Substitutions in a minibinder against glyoxalase

The target is glyoxalase, possibly a single domain of it: MAIKLENVGIAVRDLEAAISFFTDLGLIVVGRDTVSGEWTDTAVGLDGNHSKIAMLHTPDGHGRLELFEYIHPEAIESNATRPNEIGMHRVAFSVDDLDAALEIAARHGCLPLRGVATYEDIYKLTYIRGPSGIIVMLAEELKKA

The starting design is a 73-residue minibinder: GIEEKFRAMVEESRRALARDGQGMSRRELAIEFYRRMNLFRDKHGLSLHQAYHLYRKLERRVYAFIAEILAAR

Predicted complex (target, then binder):
């Protein structure tokens, strides 16, 4: 048996707003669709499952997100927004210019949870509050130490 | 079958973008390949779920073509 990471799935409040955020950071939309039917109810464990979806990739094809906006059942807002909440996960991206990425994110109203850290001249990094309240980590590898 | 048609469409897109994609970045070229794949998918009445495995099979080829286009400049 072999395993590979395919994507990270994220429920969002507003699909087009989330797409705009990630594409402005450099991801590309691979495809959009609306999904329903008994097969999807079985796969995800919901009755009458009906969602708008988008597949987003990093330009190198290595990073993959599947974004979901639920039409039915109604999306449930969550207060699991802090990094130490059990079951919370975040997506992390390397960027070549963290300041530029943060400027882009700020235009979407997505700001660092606190501030930007520098780790031992190796990385400059931060957690930001992304669209729909998700956590996005952005990191820049600093020039060779 | 449909996989061969997708391959042929991607090959046509490579030739078209080699001529017309000058000045496009790696990202812009990738966007254009996927735009064309989505139009072809729609033309054949396929959902994203029905076609995505083909997008994945063709992904390496798409990015290889992009690298060729960029290198030829």
């Amino acid at each position: 048996m072999a395993i590979k990471l395919e994507n990270v799935g994220i429920a969002v409040r507003d699909l087009e707003a989330a797409i705009s955020f990630f594409t402005d950071l450099g991801l590309i939309v691979v495809g959009r669709d609306t999904v329903s039917g008994e097969w999807t109810d079985t796969a995800v464990g919901l009755d009458g499952n009906h969602s708008k979806i988008a597949m987003l990739h990093t330009p190198d094809g290595h990073g993959r997100l599947e974004l979901f906006e639920y039409i039915h059942p109604e999306a449930i807002e969550s207060n699991a927004t802090r990094p130490n909440e059990i079951g919370m996960h975040r997506v992390a991206f390397s960027v070549d210019d963290l300041d530029a990425a943060l400027e882009i994110a700020a235009r979407h109203g997505c700001l660092p949870l606190r501030g930007v850290a520098t780790y031992e001249d190796i990385y400059k990094l931060t957690y930001i509050r992304g669209p729909s309240g998700i956590i996005v980590m952005l990191a820049e590898e600093l020039k060779k130490a | 079958g449909i996989e061969e048609k997708f391959r042929a469409m991607v090959e046509e897109s490579r030739r078209a973008l080699a001529r017309d994609g000058q000045g496009m970045s790696r990202r812009e070229l990738a966007i254009e390949f996927y735009r064309r794949m989505n139009l072809f998918r729609d033309k054949h009445g396929l959902s994203l779920h029905q076609a995505y495995h083909l997008y994945r099979k063709l992904e390496r080829r798409v990015y290889a073509f992009i690298a060729e286009i960029l290198a030829a400049r």

Nothing here was measured experimentally; both the structures and the binding effects are computational predictions.

Trial 1 makes Arg15Glu and Ser25Asp in the starting binder, and the modelled interaction gets stronger. Neither position 15 in helix 1 nor position 25 in a loop holds a contact with the target before or after, so contacts do not explain the gain. This variant becomes the reference, the best design so far, on which each trial is built and against which it is judged.

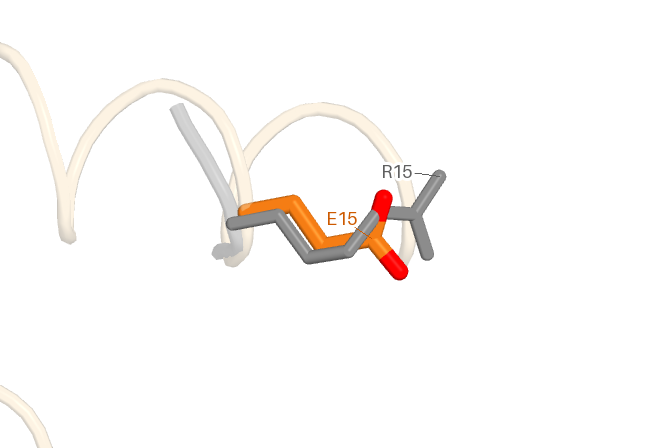
Arg15Glu, with no target residue near enough to draw; close-ups show the old side chain in gray, the new one in orange and any target residues in blue. Each close-up shows one of several predicted models, with close polar atoms joined by dashes; the description keeps to bonds found in a majority of the models.

Trial 2 combines Tyr34Leu and Arg41Gly in helix 2, with a strongly negative predicted effect. In the reference, Tyr34 rests on target Ile28 and Val30, while Arg41 hydrogen-bonds to the backbone of target Arg32 and forms a salt bridge with Asp33 beside it. The variant cannot be placed reliably on the target. Losing the ring, losing the arginine or loosening the helix with glycine could each contribute.

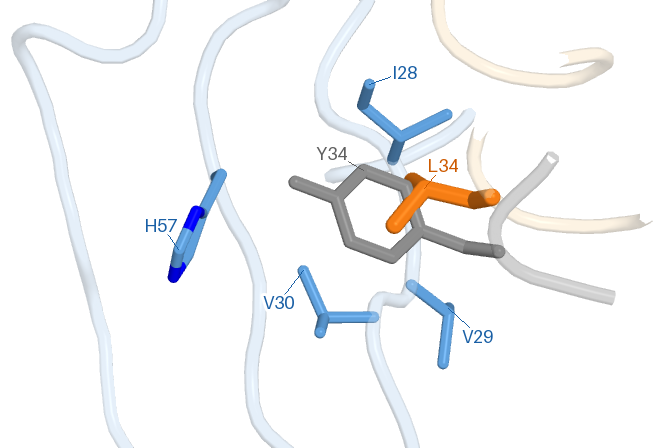
Tyr34Leu beside target Ile28, Val29, Val30 and His57.

Trial 3, Arg35Ala in helix 2, leaves the modelled interaction about the same. Neither side chain engages the target consistently, which suggests that this arginine is dispensable. The reference is unchanged.

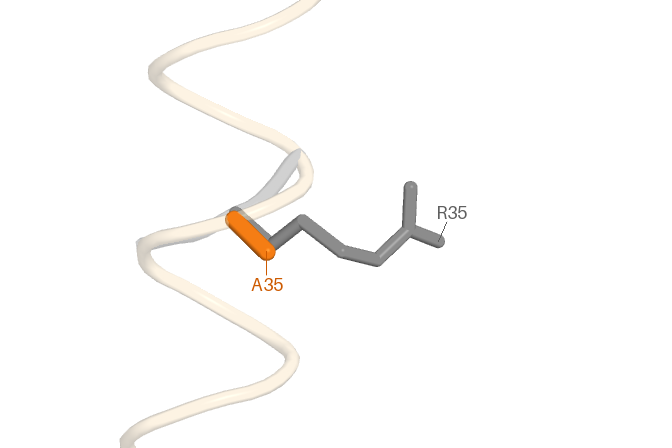
Arg35Ala, with no target residue within drawing distance.

Trial 4 brings together Tyr34Phe, Ser47Thr in a loop and Leu48Glu in helix 3, and the variant is expected to be a weaker binder. Phe34 still covers target Ile28 and Val30, while Thr47 loses serine's faint contact with target Asp33. Leu48 lies against target Gly31 and Asp33 and bonds to the latter through its own backbone, whereas Glu48 lies against target Arg32.

The binder shifts, bringing Arg26 onto target Pro59 and Asp60 and letting His49 bond to target Asp33, but Asn38 and Arg41 lose their hydrogen bonds to the target backbone. An acid near target Asp33 may be the problem, although this trial does not separate the substitutions.

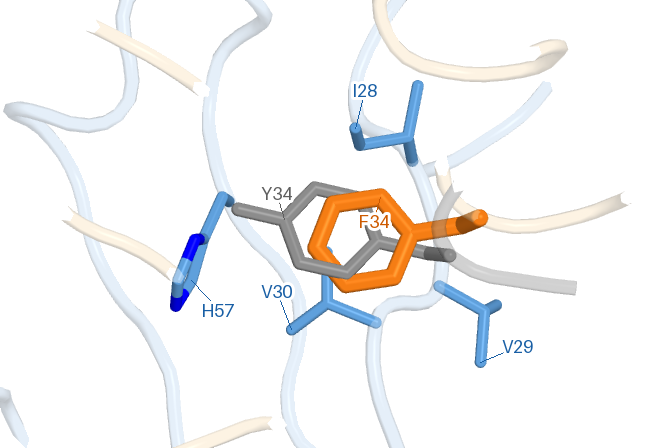
Tyr34Phe with target Ile28, Val29, Val30 and His57.

Trial 5 introduces Asn38Val in helix 2 with Tyr52Phe and Tyr63Arg in helix 3. The modelled interaction gets much weaker. Each original residue makes a hydrogen bond: Asn38 to the backbone of target Val30, Tyr52 to target His57, and Tyr63 to the backbone of target Pro59. Removing these polar groups together may leave the binder poorly anchored, but the variant has no dependable pose from which to read new contacts.

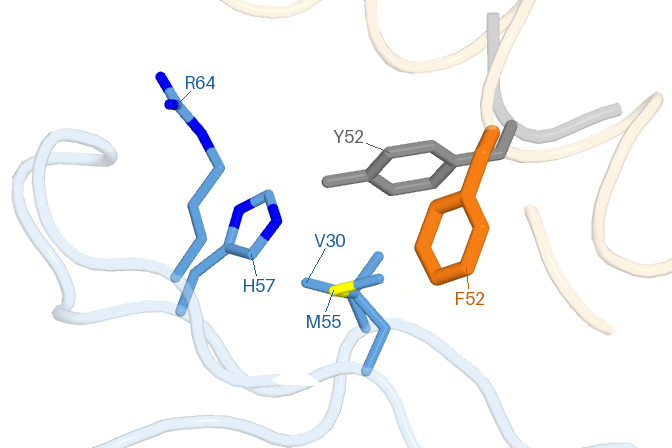
Tyr52Phe, laid onto the earlier design's pose, with target Val30, Met55, His57 and Arg64.

Trial 6 is Tyr52Glu alone, and the predicted effect is strongly negative. The tyrosine sits on target Val30, Met55 and His57 and hydrogen-bonds to that histidine. Glutamate gives this up and puts a negative charge near target Glu6. Binder Glu59 gains a salt bridge to target Arg64, but binder Arg27 loses some of its hydrogen bonds. This largely nonpolar patch appears to suit a ring far better than an acid.

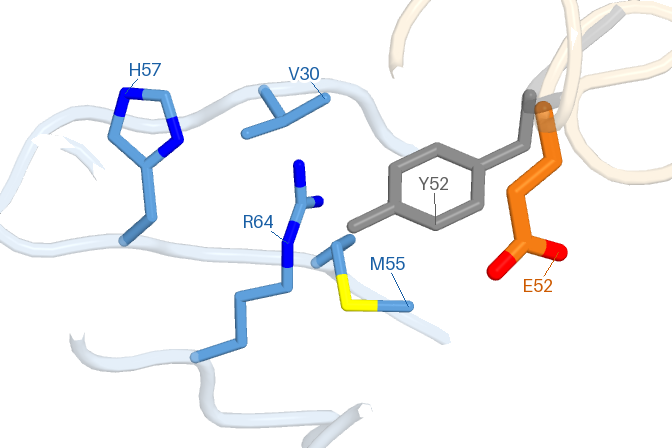
Tyr52Glu facing target Val30, Met55, His57 and Arg64.

Trial 7 makes Tyr34Phe by itself, and the modelled interaction becomes much stronger. Both rings lie on target Ile28 and Val30, so the benefit may come from no longer holding a hydroxyl against a hydrophobic surface. Helix 3 also adjusts: Glu59 pairs with target Arg64 and Tyr63 settles on target Asp60 and Gly61, while His49, Tyr55 and Arg56 lose some packing. The loss in trial 4 therefore probably involves its other substitutions. Phe34 is carried into the new reference.

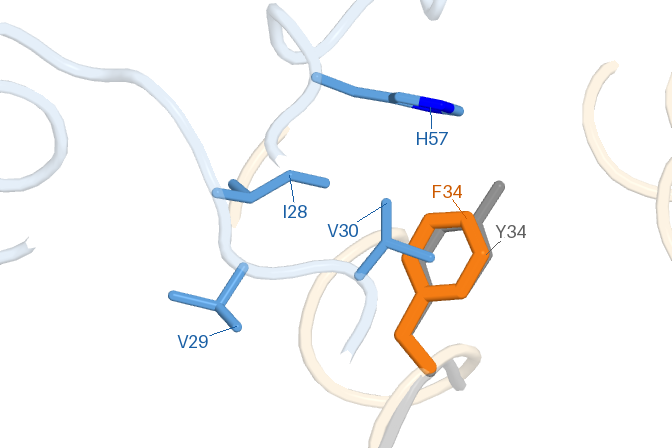
Tyr34Phe next to target Ile28, Val29, Val30 and His57.

Trial 8 changes helix 2 with Arg27Tyr, Ile31Arg and Asn38Ser; a much weaker binder is expected. Tyr27 keeps arginine's packing against target Gly26, Ile28 and Pro59, but not its hydrogen bonds to the backbone of target Thr23, Gly26 and Leu27. Arg31 touches target Ile28 as isoleucine does, though binder Phe34 no longer reaches it. The shorter Ser38 loses the bond to target Val30. The missing backbone bonds are a plausible cause, with no single substitution isolated.

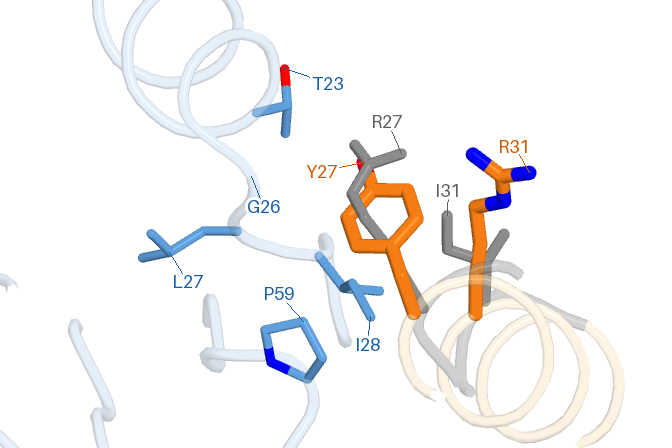
Arg27Tyr and Ile31Arg with target Thr23, Gly26, Leu27, Ile28 and Pro59.

Trial 9, Arg41Gln, has a negative predicted effect. Arginine bonds to the backbone of target Arg32 and pairs with target Asp33, whereas glutamine only grazes Arg32. Length and positive charge both seem useful here.

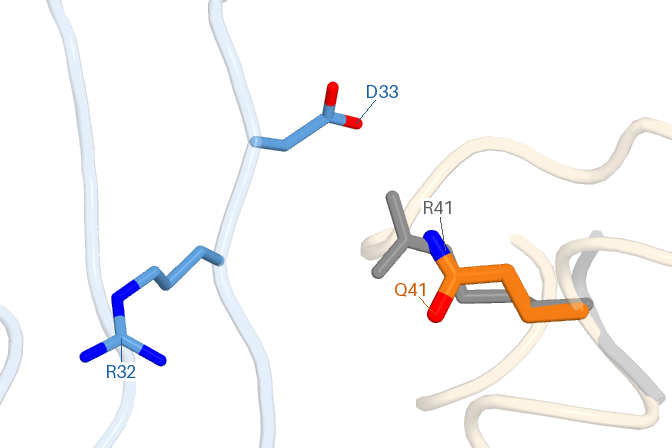
Arg41Gln beside target Arg32 and Asp33.

Trial 10 pairs Arg41Asn with Tyr63Arg, and the modelled interaction weakens. Asn41 keeps none of arginine's contacts, in line with trial 9. Tyr63 bonds to the backbone of target Pro59 and covers target Asp60 and Gly61, while Arg63 merely brushes target Asp60 and His62. The salt bridge from binder Glu59 to target Arg64 also goes. A nearby acid is apparently not enough to give Arg63 a stable partner.

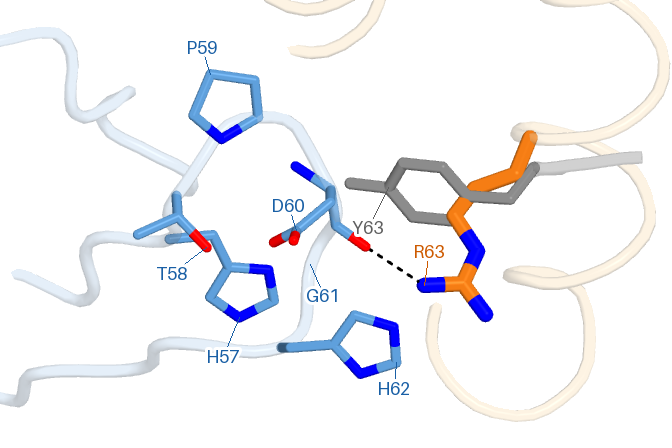
Tyr63Arg along the target stretch from His57 to His62.

Trial 11 places Ala67Gly in helix 3, which is expected to give a weaker binder. Neither residue has a lasting target contact. Even so, Arg41 loses its salt bridge and Tyr52 loses its packing on target Val30 and its bond to target His57, which bonds to binder Tyr63 instead. Glycine may act indirectly by making the helix less stable.

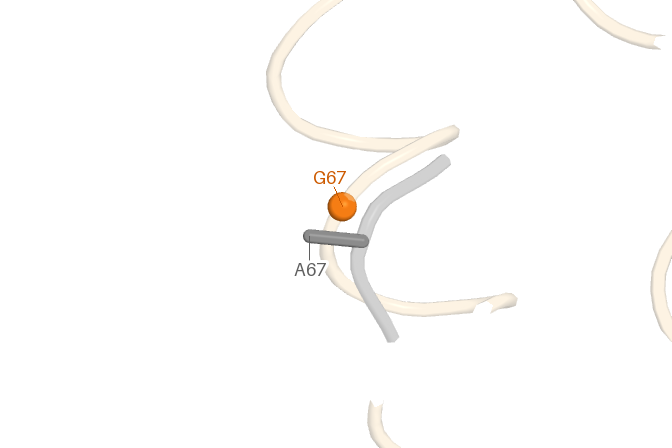
Ala67Gly, with no target residue close enough to show.

Trial 12 makes His49Leu and Tyr52Asp in helix 3. The predicted effect is strongly negative. His49 only skims the target, whereas Leu49 packs against target Val35 and Trp39 and makes a backbone hydrogen bond to target Asp33. Asp52, however, loses all of tyrosine's contacts, and binder Arg41 loses its hydrogen bond and salt bridge. Given trial 6, the acid at position 52 is the likelier cause.

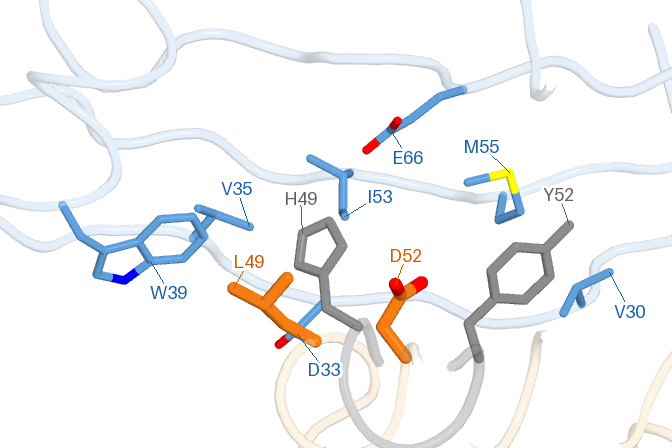
His49Leu and Tyr52Asp with target Val30, Asp33, Val35, Trp39, Ile53, Met55 and Glu66.

Trial 13 reverses two binder charges, Lys5Glu in helix 1 and Arg60Asp in helix 3, with an essentially neutral predicted effect. Neither position makes a persistent target contact in either form, and the substitutions are not kept.

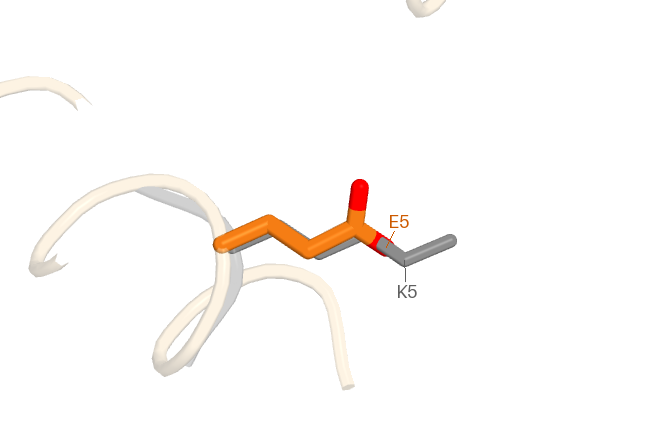
Lys5Glu, with no target residue in drawing range.

Trial 14 combines Arg35Ala, His49Arg and the C-terminal Arg73Gln, and this variant is expected to be a stronger binder. Positions 35 and 73 have no stable target contact before or after. Arg49 replaces histidine's glancing contacts with packing against target Trp39, an aromatic surface of the kind that often accommodates arginine. Since Arg35Ala alone is neutral in trial 3, His49Arg is a plausible source of the gain, though it is not isolated. All three substitutions enter the reference.

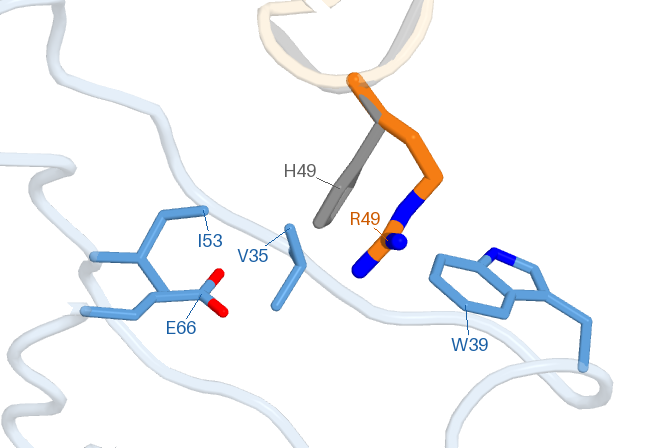
His49Arg among target Val35, Trp39, Ile53 and Glu66.

With Arg26Glu in helix 2, trial 15 makes the modelled interaction much weaker. Arg26 lies against target Pro59 and Asp60, while glutamate hardly reaches Pro59. Binder Arg49 gains a salt bridge to target Glu66, but binder Arg41 loses its own. Repulsion from target Asp60 is a reasonable explanation.

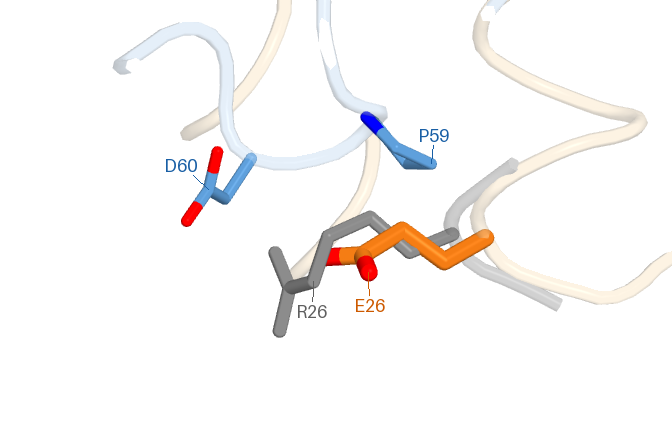
Arg26Glu beside target Pro59 and Asp60.

Trial 16 joins Tyr52Glu with Tyr63His, and a much weaker binder is again expected. Glu52 retains only marginal contact with target Met55 and His57. His63 still touches target Asp60 but lacks tyrosine's bond to target Pro59, and binder Phe34 comes off target Ile28. Tyr52Glu is very costly alone, so the share due to His63 is unclear.

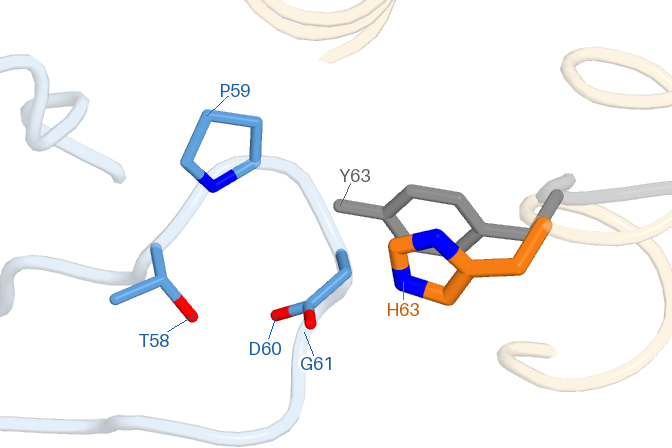
Tyr63His with target Thr58, Pro59, Asp60 and Gly61.

Trial 17 alters helix 3 with Leu48His, Arg49Lys and Arg56Asn, for a strongly negative predicted effect. His48 bonds to target Asp33 and touches target Trp39, but gives up leucine's packing on target Gly31 and Arg32. Lys49 does not hold the tryptophan contact, and Asn56 loses arginine's salt bridge to target Glu6. Binder Tyr52 also loses most of its contacts, so the damage may extend beyond the substituted sites.

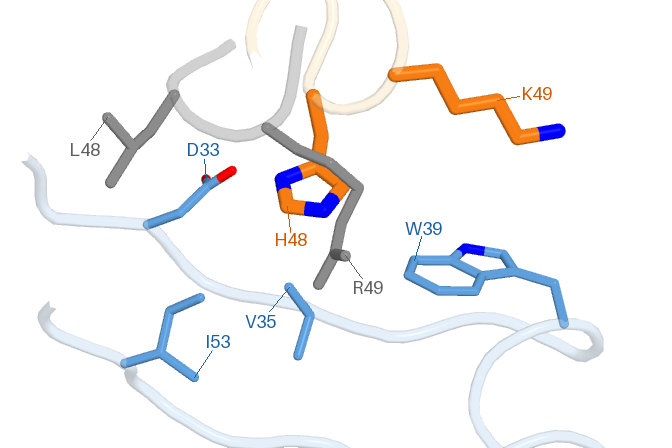
Leu48His and Arg49Lys, with the old binder laid onto the new pose, near target Asp33, Val35, Trp39 and Ile53.

In trial 18, Arg26His, the modelled interaction gets weaker. Histidine gains a hydrogen bond to the backbone of target Pro59 but loses arginine's packing on that proline and on target Asp60. The loss is smaller than with glutamate, consistent with a preference for a long, positive side chain beside this acidic loop.

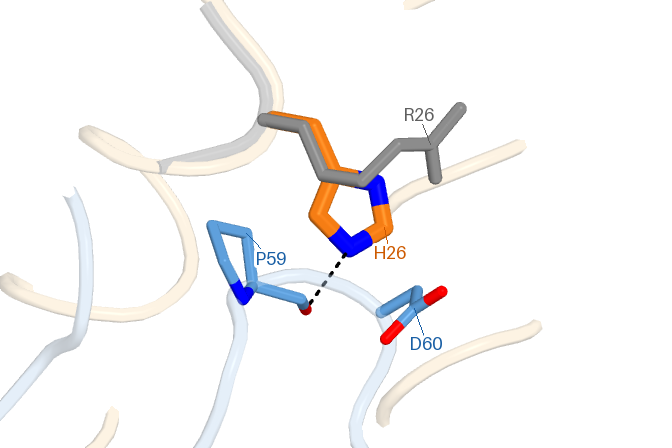
Arg26His next to target Pro59 and Asp60.

Trial 19, Arg27Ser, is expected to produce a much weaker binder. Serine touches only target Pro59, losing the backbone bonds to target Thr23, Gly26 and Leu27 and the remaining packing. Binder Tyr63 also loses its backbone bond, and new contacts from Leu48 to target Met55 and from Tyr52 to target Arg64 do not compensate. Together with trial 8, this suggests that the site needs both arginine's reach and its hydrogen-bond donors.

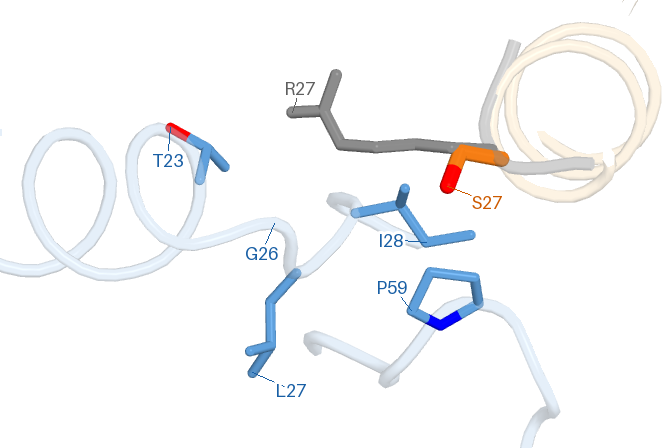
Arg27Ser with target Thr23, Gly26, Leu27, Ile28 and Pro59.

The best design overall is the reference from trial 14, predicted to bind much more strongly than the start, with a confidently modelled interface. It carries Arg15Glu, Ser25Asp, Tyr34Phe, Arg35Ala, His49Arg and Arg73Gln.

Final sequence: GIEEKFRAMVEESREALARDGQGMDRRELAIEFFARMNLFRDKHGLSLRQAYHLYRKLERRVYAFIAEILAAQ

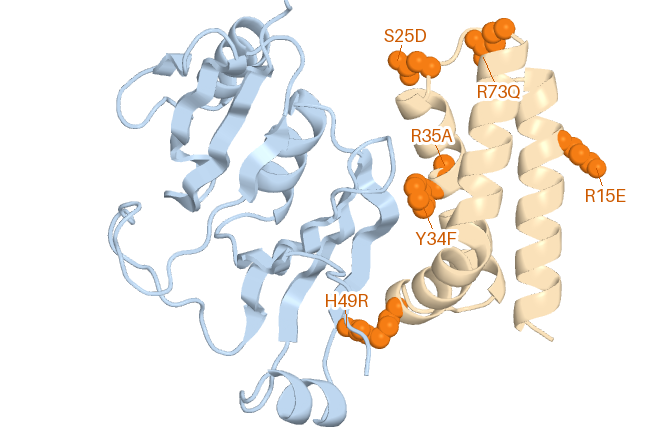
The whole final complex, with the target in pale blue, the binder in pale orange and side chains that differ from the start as orange spheres.

Against this target, the predictions favor a hydrophobic center surrounded by hydrogen bonds to exposed backbone. On the binder, Ile31 and Phe34 cover target Ile28, Phe34 also covers target Val30, and Tyr52 lies on target Val30, Met55 and His57. Phenylalanine in place of tyrosine at position 34 is the clearest single gain. Around this center, arginine is favored at position 27 for the target backbone, at 26 beside target Asp60, and at 41 beside target Asp33. Asn38, Leu48, Arg49, Arg56 and Tyr63 also look worth keeping for their packing and polar contacts, though the evidence for them comes from combined substitutions.

The predictions disfavor acids at binder positions 26 and 52, shorter replacements for the arginines at 26, 27 and 41, and glycine in helix 3 at position 67, even though that position makes no steady contact with the target.